The target is a DUF4219 domain-containing protein from rosids.

Target sequence: MASKNYVQSSIPHFDGHHYNHWSMSMENFLKSKEYWIVVEAGVPKPVAGADDAQRAEIEKEKLKDLYAKNYLFQAIDRAILETIVNKSTAKTIWDSMKKKYQGNERARMMAIANKMRIHGENLKDVAIVENIL

Starting minibinder: SAIKRRTRSKLRYFARLARKARDPRDIDDLLSMAQGAVIGSGIEDPEFEAMVQEIQDLLDAARAAQ

The two are predicted to dock like this:
């Protein structure tokens, strides 16, 4: 049976450029280690009345968080990592990176499209046709 | 699938912008967006690979002209 999923086998390095490519690659890497859920959702907190089994499961999730955090420390350029204020969990590191870099890509796409309008390209007509289809 | 159709539409849009772009940095950003879209789709498709390669070729050509 042939696999259709991308598998990221090495830690992808983030040097400040190409955030979207890096973030998708890093997500796949963390999924392959089964650490993605603690990065995405964070370590669950115990509810009132949690029994010993529930508390032990939370400790396992804390260990996954530590491993995920260590991988993020290895992946992200030191100068960039130093700009992150809250490094207490893998989730806080990930969310800080997302906040800092994700919005820039949409803004860059819009800037590129505007340069094309200066050259007389009508991108709105193409978008209108695509919306009808 | 809906994911595949949406990914193809994104790649076509990025490639169209890359063909019109003059600045290699703009083409480089479009390449990154295209690569990210393919990875995010989870789909291995020769058509997607070819579309990403077209943007890469445009980048290489723009850098060589500098």
């Amino acid at each position: 049976m042939a696999s259709k999923n991308y598998v990221q086998s090495s830690i992808p390095h983030f040097d400040g450029h190409h955030y979207n490519h890096w973030s998708m690659s890093m997500e796949n890497f963390l999924k392959s280690k089964e650490y993605w859920i603690v990065v995405e959702a964070g370590v669950p907190k115990p509810v009132a009345g949690a029994d010993d089994a529930q508390r032990a499961e939370i400790e396992k999730e804390k260990l996954k968080d530590l491993y995920a955090k260590n991988y993020l420390f290895q992946a992200i350029d030191r100068a960039i990592l130093e700009t992150i204020v809250n490094k207490s969990t893998a989730k806080t590191i990930w969310d800080s990176m997302k906040k800092k870099y994700q919005g820039n890509e949409r803004a860059r796409m819009m800037a590129i499209a505007n340069k094309m309008r200066i050259h007389g390209e009508n991108l709105k007509d193409v978008a209108i046709v695509e919306n009808i289809l | 699938s809906a994911i595949k159709r949406r990914t193809r539409s994104k790649l076509r849009y990025f490639a169209r912008l890359a063909r019109k772009a003059r600045d290699p940095r703009d083409i480089d950003d479009l390449l990154s967006m295209a690569q990210g879209a393919v990875i995010g789709s989870g789909i291995e498709d020769p058509e997607f690979e070819a579309m990403v390669q077209e943007i890469q070729d445009l980048l290489d050509a723009a850098r060589a002209a500098q």

All structures and outcomes here are model predictions, and none has been checked by experiment.

## Variant 1

The starting binder has no reliably modelled position on the target, so its M33, G36 and Q56 have no contacts to assign. What happens with M33F and G36E in helix 2, plus Q56K in helix 3?

Prediction: Computed binding goes up sharply, and this becomes the current lead. F33 packs against target E105 and M109, while E36 meets target N20 and M24 but lies near the like-charged E105. K56 makes no lasting contact. The aromatic ring may anchor the helix, though this variant alone cannot assign credit.

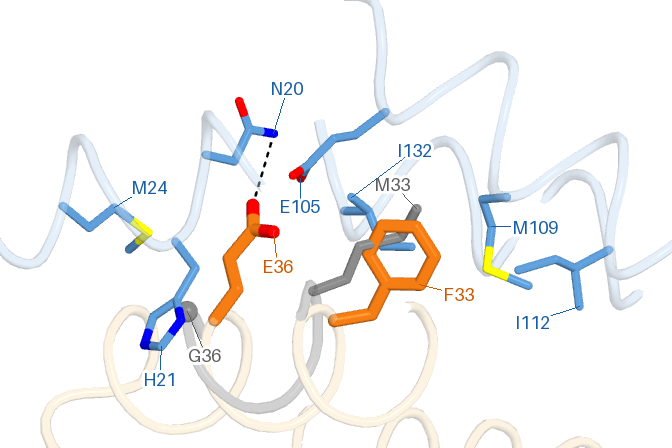
M33F and G36E near target N20, M24, E105 and M109, with old side chains gray, new ones orange and target residues blue. Each close-up shows one of several predicted models, with close polar atoms joined by dashes; the text follows the consensus of the predictions, so the two can differ.

## Variant 2

Binder F33 rests against target E105 and M109. What does reverting it alone, with F33M, do?

Prediction: The variant ranks far worse and has no dependable placement. This isolates F33 as important to the current lead, probably because a rigid ring fills the site better than flexible methionine.

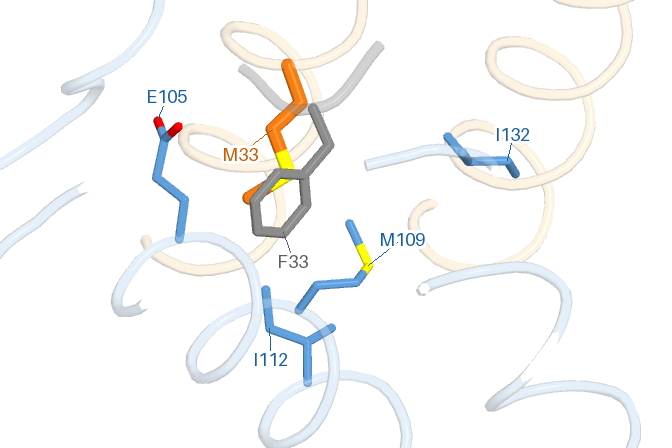
F33M beside target E105, M109, I112 and I132.

## Variant 3

How does F33Y fare, adding a hydroxyl to the ring that touches target E105 and M109?

Prediction: It underperforms in silico. Y33 keeps both partners and hydrogen-bonds to their backbones. Elsewhere, binder Y13 and K20 gain contacts, but binder D29 loses its packing against target I112. The new bonds may not repay the cost of taking a hydroxyl out of water.

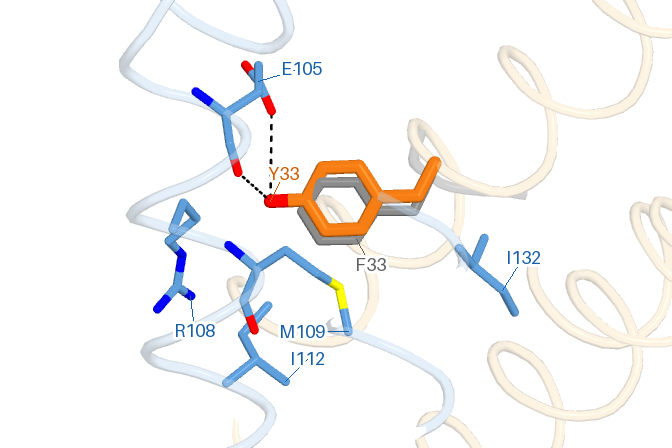
F33Y among target E105, R108, M109 and I112.

## Variant 4

In binder helix 2, L30 nestles against target M109 and I112. What follows from L30Y?

Prediction: Computed binding drops steeply, and no convincing complex forms in the model. Tyrosine is probably too bulky or too polar for this hydrophobic spot.

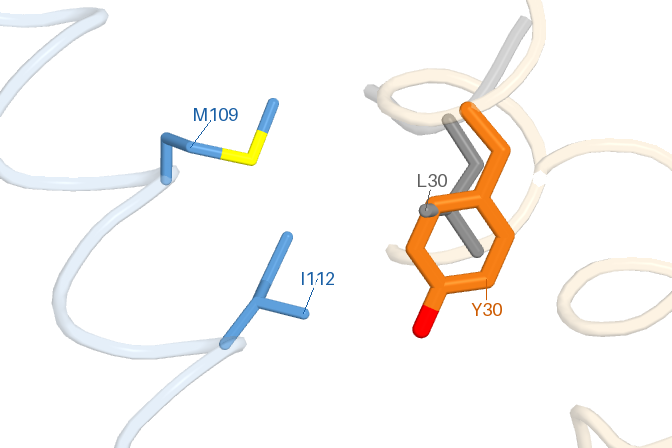
L30Y next to target M109 and I112.

## Variant 5

Neighbouring binder D29 hydrogen-bonds to target H18, forms a salt bridge with target R108 and leans on R108 and I112. What is the effect of D29P?

Prediction: It ranks far worse, leaving the binder's placement uncertain. Proline removes the carboxylate and may also distort helix 2, and either could explain the loss.

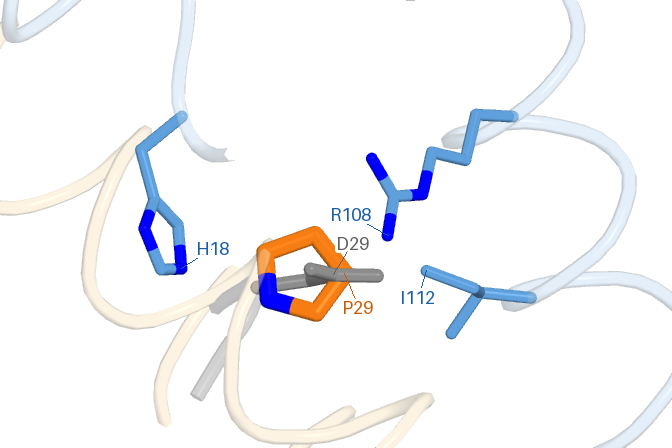
D29P with target H18, R108 and I112.

## Variant 6

Binder E36 touches target N20 and M24, close to target E105. What if E36G restores the original glycine?

Prediction: The variant outperforms the current lead in silico and replaces it. G36 only brushes target N20, H21 and M24, while binder I39 gains packing against target S25. Removing the glutamate plausibly relieves charge repulsion and crowding, so the first variant seems to have gained despite G36E.

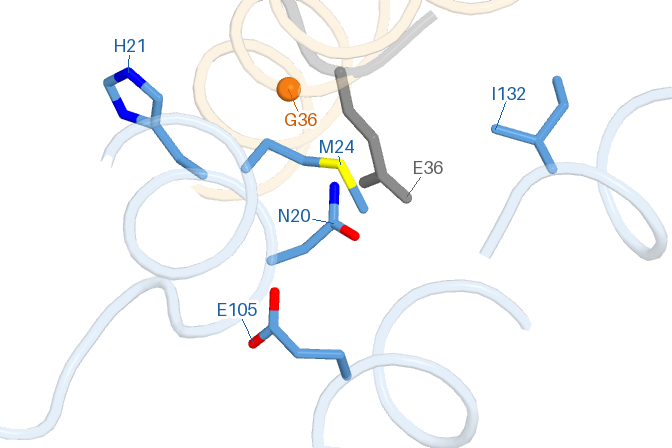
E36G near target N20, H21, M24 and E105.

## Variant 7

I3, early in binder helix 1, has no persistent partner on the target. Does I3K make a difference?

Prediction: Computed binding is about level, and the mutation is not kept. Lysine finds no partner either, consistent with a position outside the interface.

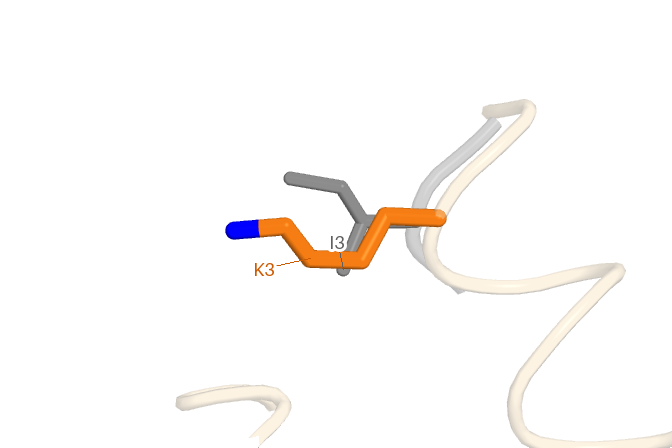
I3K, with no target residue near enough to draw.

## Variant 8

F14 in binder helix 1 contacts target M109 and I132. In a binder loop, I43 has no regular partner and E44 lies against target K4. What do F14H, I43F and E44Y do together?

Prediction: They are predicted to diminish binding greatly. H14 keeps target M109, but both it and binder K10 lose target I132. F43 grazes target K4, and Y44 packs against target K4 and Y6 while its backbone hydrogen-bonds to target S3 and K4. Lost hydrophobic packing may outweigh the new contacts, although no mutation is isolated.

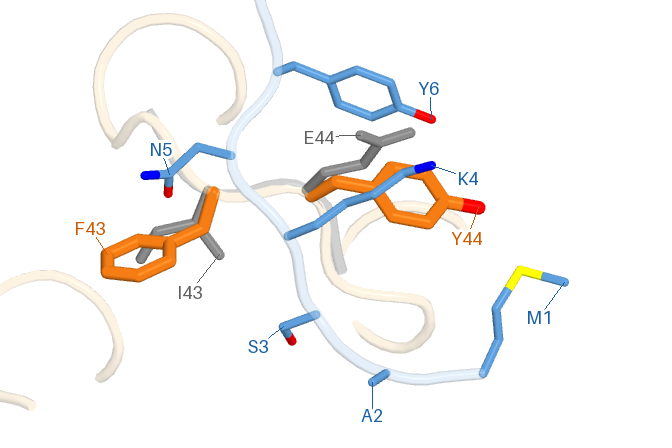
E44Y and I43F beside target S3, K4, N5 and Y6.

## Variant 9

Y13 in binder helix 1 lies on target D125 and V129. In helix 2, Q35 hydrogen-bonds to target H21, and G36 skims target N20, H21 and M24. Where do Y13R, Q35S and G36A lead?

Prediction: The combination ranks worse. R13 contacts target I128 instead, S35 touches H21 without the hydrogen bond, and A36 packs against N20 and H21. The missing ring, the missing bond or crowding at position 36 could each contribute.

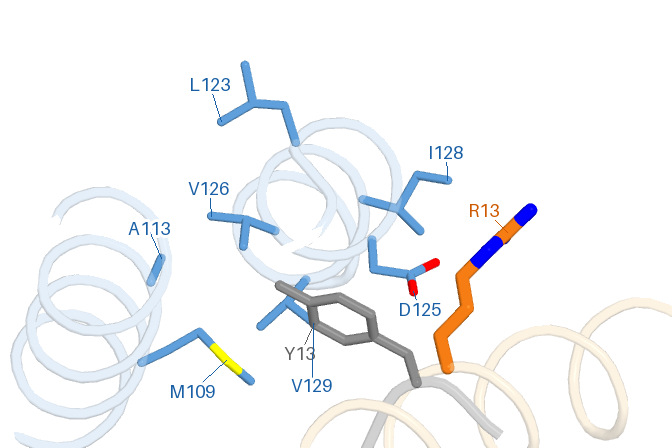
Y13R near target D125, I128 and V129.

## Variant 10

S32 in binder helix 2 sits against target H18. What happens when S32G removes its side chain?

Prediction: The ranking hardly moves, and serine stays. G32 lightly touches target H18 and H21, and binder D28 gains a backbone hydrogen bond to H18, which may offset the lost packing.

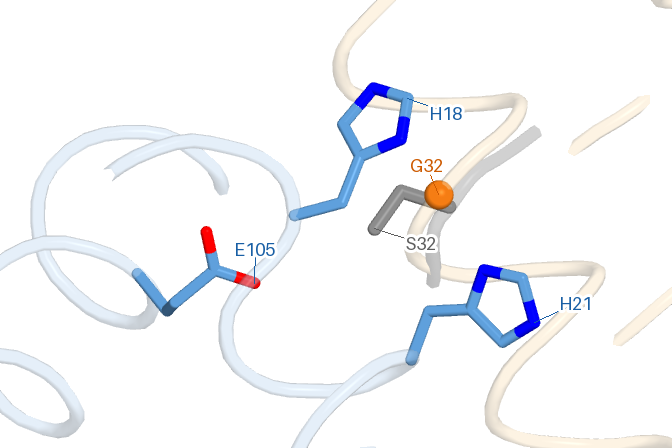
S32G beside target H18, H21 and E105.

## Variant 11

R16 in binder helix 1 forms a salt bridge with target D125. How does R16V compare?

Prediction: Computed binding goes down. V16 holds no target contact, though binder E44 picks up target Y6. Loss of positive charge may matter, as may valine's poor fit in helices.

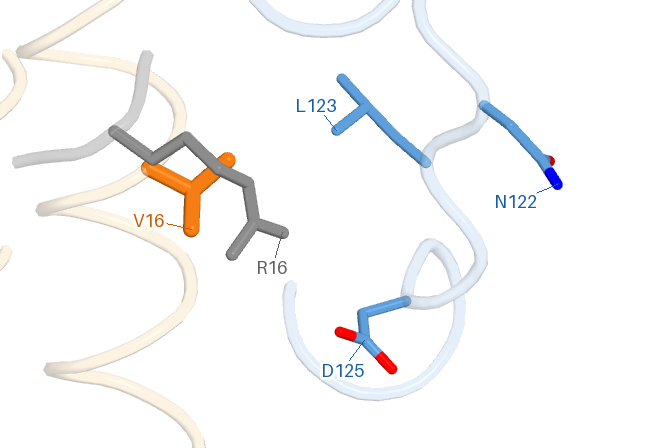
R16V near target N122, L123 and D125.

## Variant 12

D60 in binder helix 3 makes no sustained target contact. What comes of lengthening it with D60E?

Prediction: The variant performs about the same in silico and is set aside. E60 keeps the charge and likewise stays clear of the target.

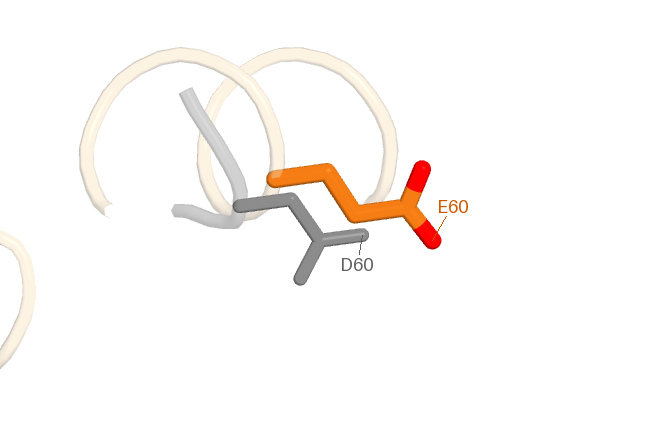
D60E, with no target residue within drawing range.

## Variant 13

Back at binder R16, the salt-bridge partner of target D125, what does R16K do?

Prediction: It ranks about even, so arginine remains. K16 also lacks the bridge, while binder L17 gains packing against target A113. The bridge alone therefore seems not to explain valine's result; lysine may suffice by preserving charge or helix stability.

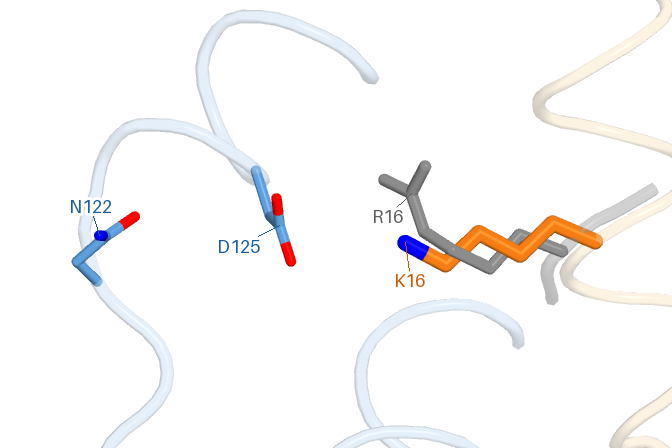
R16K near target N122 and D125.

## Variant 14

In the current lead, F33 contacts target E105, M109 and L133. How does the larger ring of F33W fare?

Prediction: The mutation is predicted to boost binding and is carried forward. W33 packs against target N20, R108, M109 and I112 and hydrogen-bonds to E105, although binder Q35 loses its bond to target H21. Since tyrosine also adds hydrogen bonds yet ranks worse, the indole's broader surface and the placement of its NH are the likelier reasons.

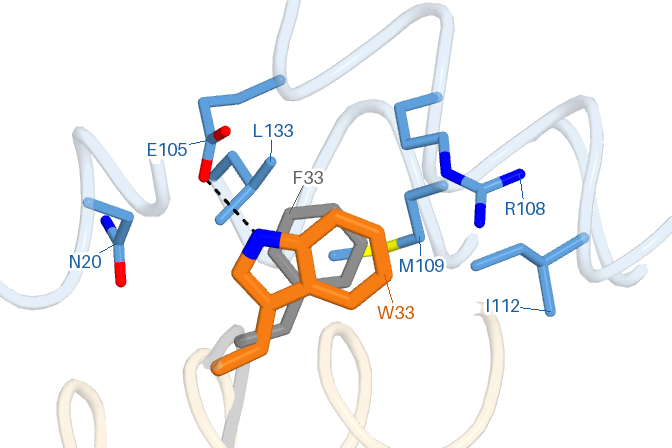
F33W among target N20, E105, R108, M109 and I112.

## Variant 15

E54 in binder helix 3 has no stable target partner. Does removing its charge with E54Q matter?

Prediction: Computed binding is essentially unchanged, and the current lead stands. Q54 stays off the target, and the bond from binder Q35 to target H21 returns without evident benefit.

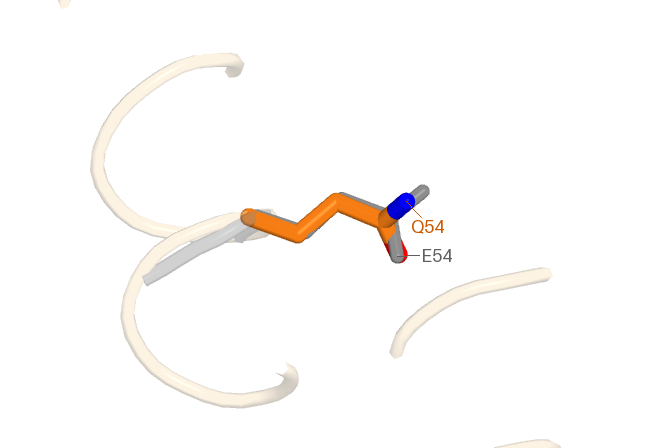
E54Q, with no target residue close enough to show.

## Variant 16

Binder Y13 now rests on target I128 and I132, S32 on target H18, and Q35 on target H21. What results from Y13Q, S32T and Q35K?

Prediction: The variant underperforms badly in silico, with no trustworthy docking arrangement. Losing an aromatic ring against two isoleucines is a plausible cause, but the two helix 2 mutations cannot be excluded.

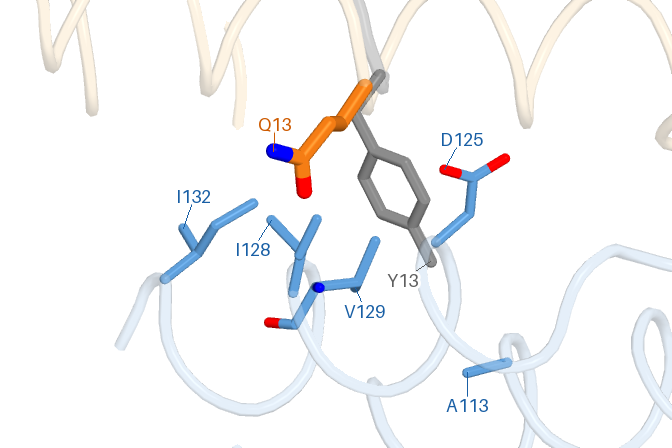
Y13Q near target I128, V129 and I132.

## Variant 17

Binder loop residue E44 only grazes target S3, K4 and N5. What does a hydrophobic replacement, E44M, bring?

Prediction: It ranks alongside the current lead and is not adopted. M44 makes no lasting contact, suggesting that those glancing touches contribute little.

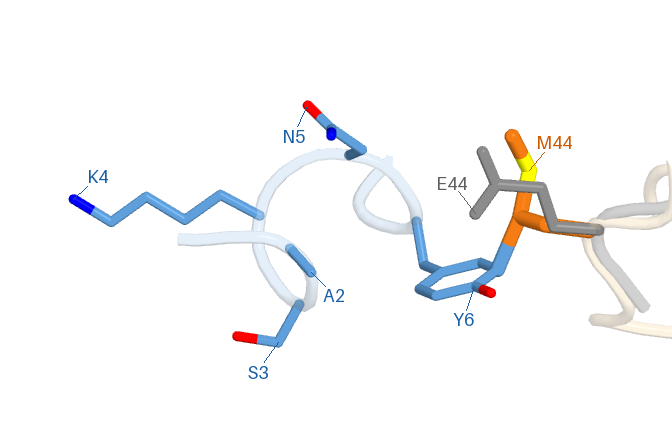
E44M beside target S3, K4 and N5.

## Variant 18

R25 in binder helix 2 makes faint contact with target R108. What if R25Y replaces its charge with a ring?

Prediction: Computed binding goes down. Y25 touches R108 just as faintly, so the contacts do not explain the result.

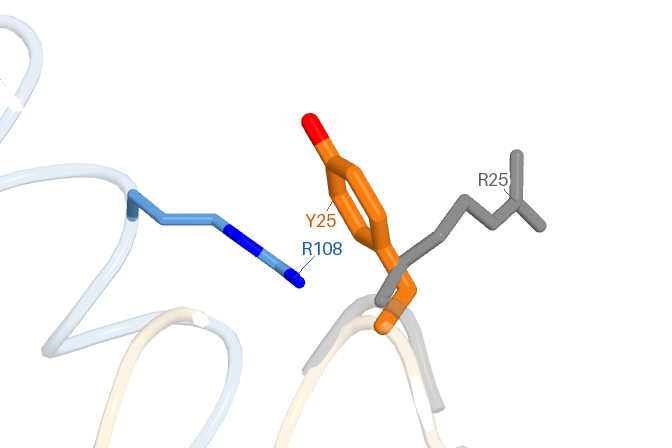
R25Y next to target R108.

## Variant 19

Binder Y13 packs against target I128 and I132, loop residue A21 meets target M116, and E49 in helix 3 has no regular partner. How do Y13I, A21N and E49M perform?

Prediction: Together they rank far worse. I13 and M49 hold no target contact, N21 merely brushes target I112 and M116, and binder D29 loses its bond to target H18, though binder Q35 regains its bond to target H21. Poorer hydrophobic packing at positions 13 and 21 is a likely cause, but their shares are unknown.

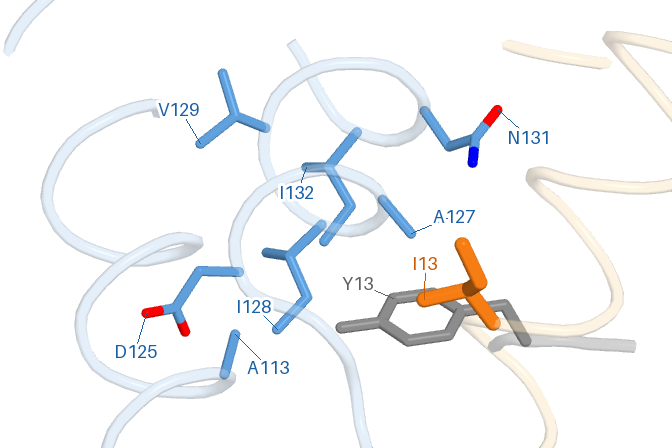
Y13I near target I128, V129 and I132.

## The final design

The best design overall is variant 14, which carries M33W and Q56K relative to the start. It ranks far better than the starting binder, and its interface is predicted with moderate confidence.

Final sequence: SAIKRRTRSKLRYFARLARKARDPRDIDDLLSWAQGAVIGSGIEDPEFEAMVQEIKDLLDAARAAQ

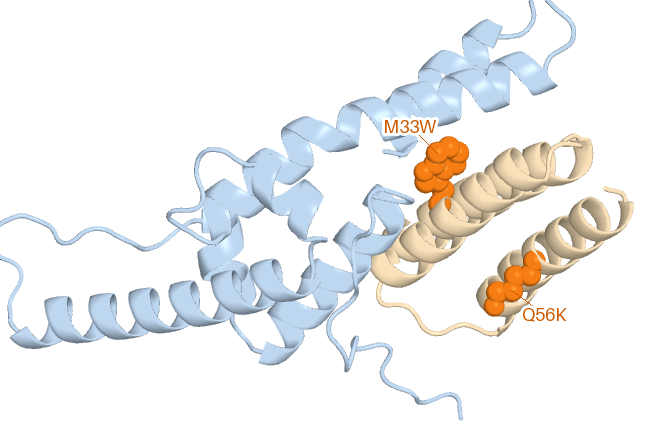
The final complex, with the target pale blue, the binder pale orange and side chains that differ from the start as orange spheres.

## What this target wants

Above all, the predictions favor a large aromatic residue at binder position 33, against target M109 and its neighbours. Tryptophan ranks above phenylalanine, while tyrosine and especially methionine rank below it. Hydrophobic packing extends from there: binder L30 meets target I112, binder Y13 and F14 cover target I128, I132 and M109, and binder L17 and A21 meet target M116. Every variant replacing Y13, F14 or A21 ranks worse, though always with other mutations present.

At the polar rim, the modelled interface pairs the acidic binder residues D23, D26 and D29 with target R108 and K115, and D29 also bonds to target H18. The predictions favor arginine or lysine at binder position 16, arginine over tyrosine at 25, and glycine at 36. They disfavor tyrosine at 30, proline at 29, valine at 16, and glutamate at 36 near target E105. The single mutations at binder positions 3, 32, 44, 54 and 60 leave computed binding about the same.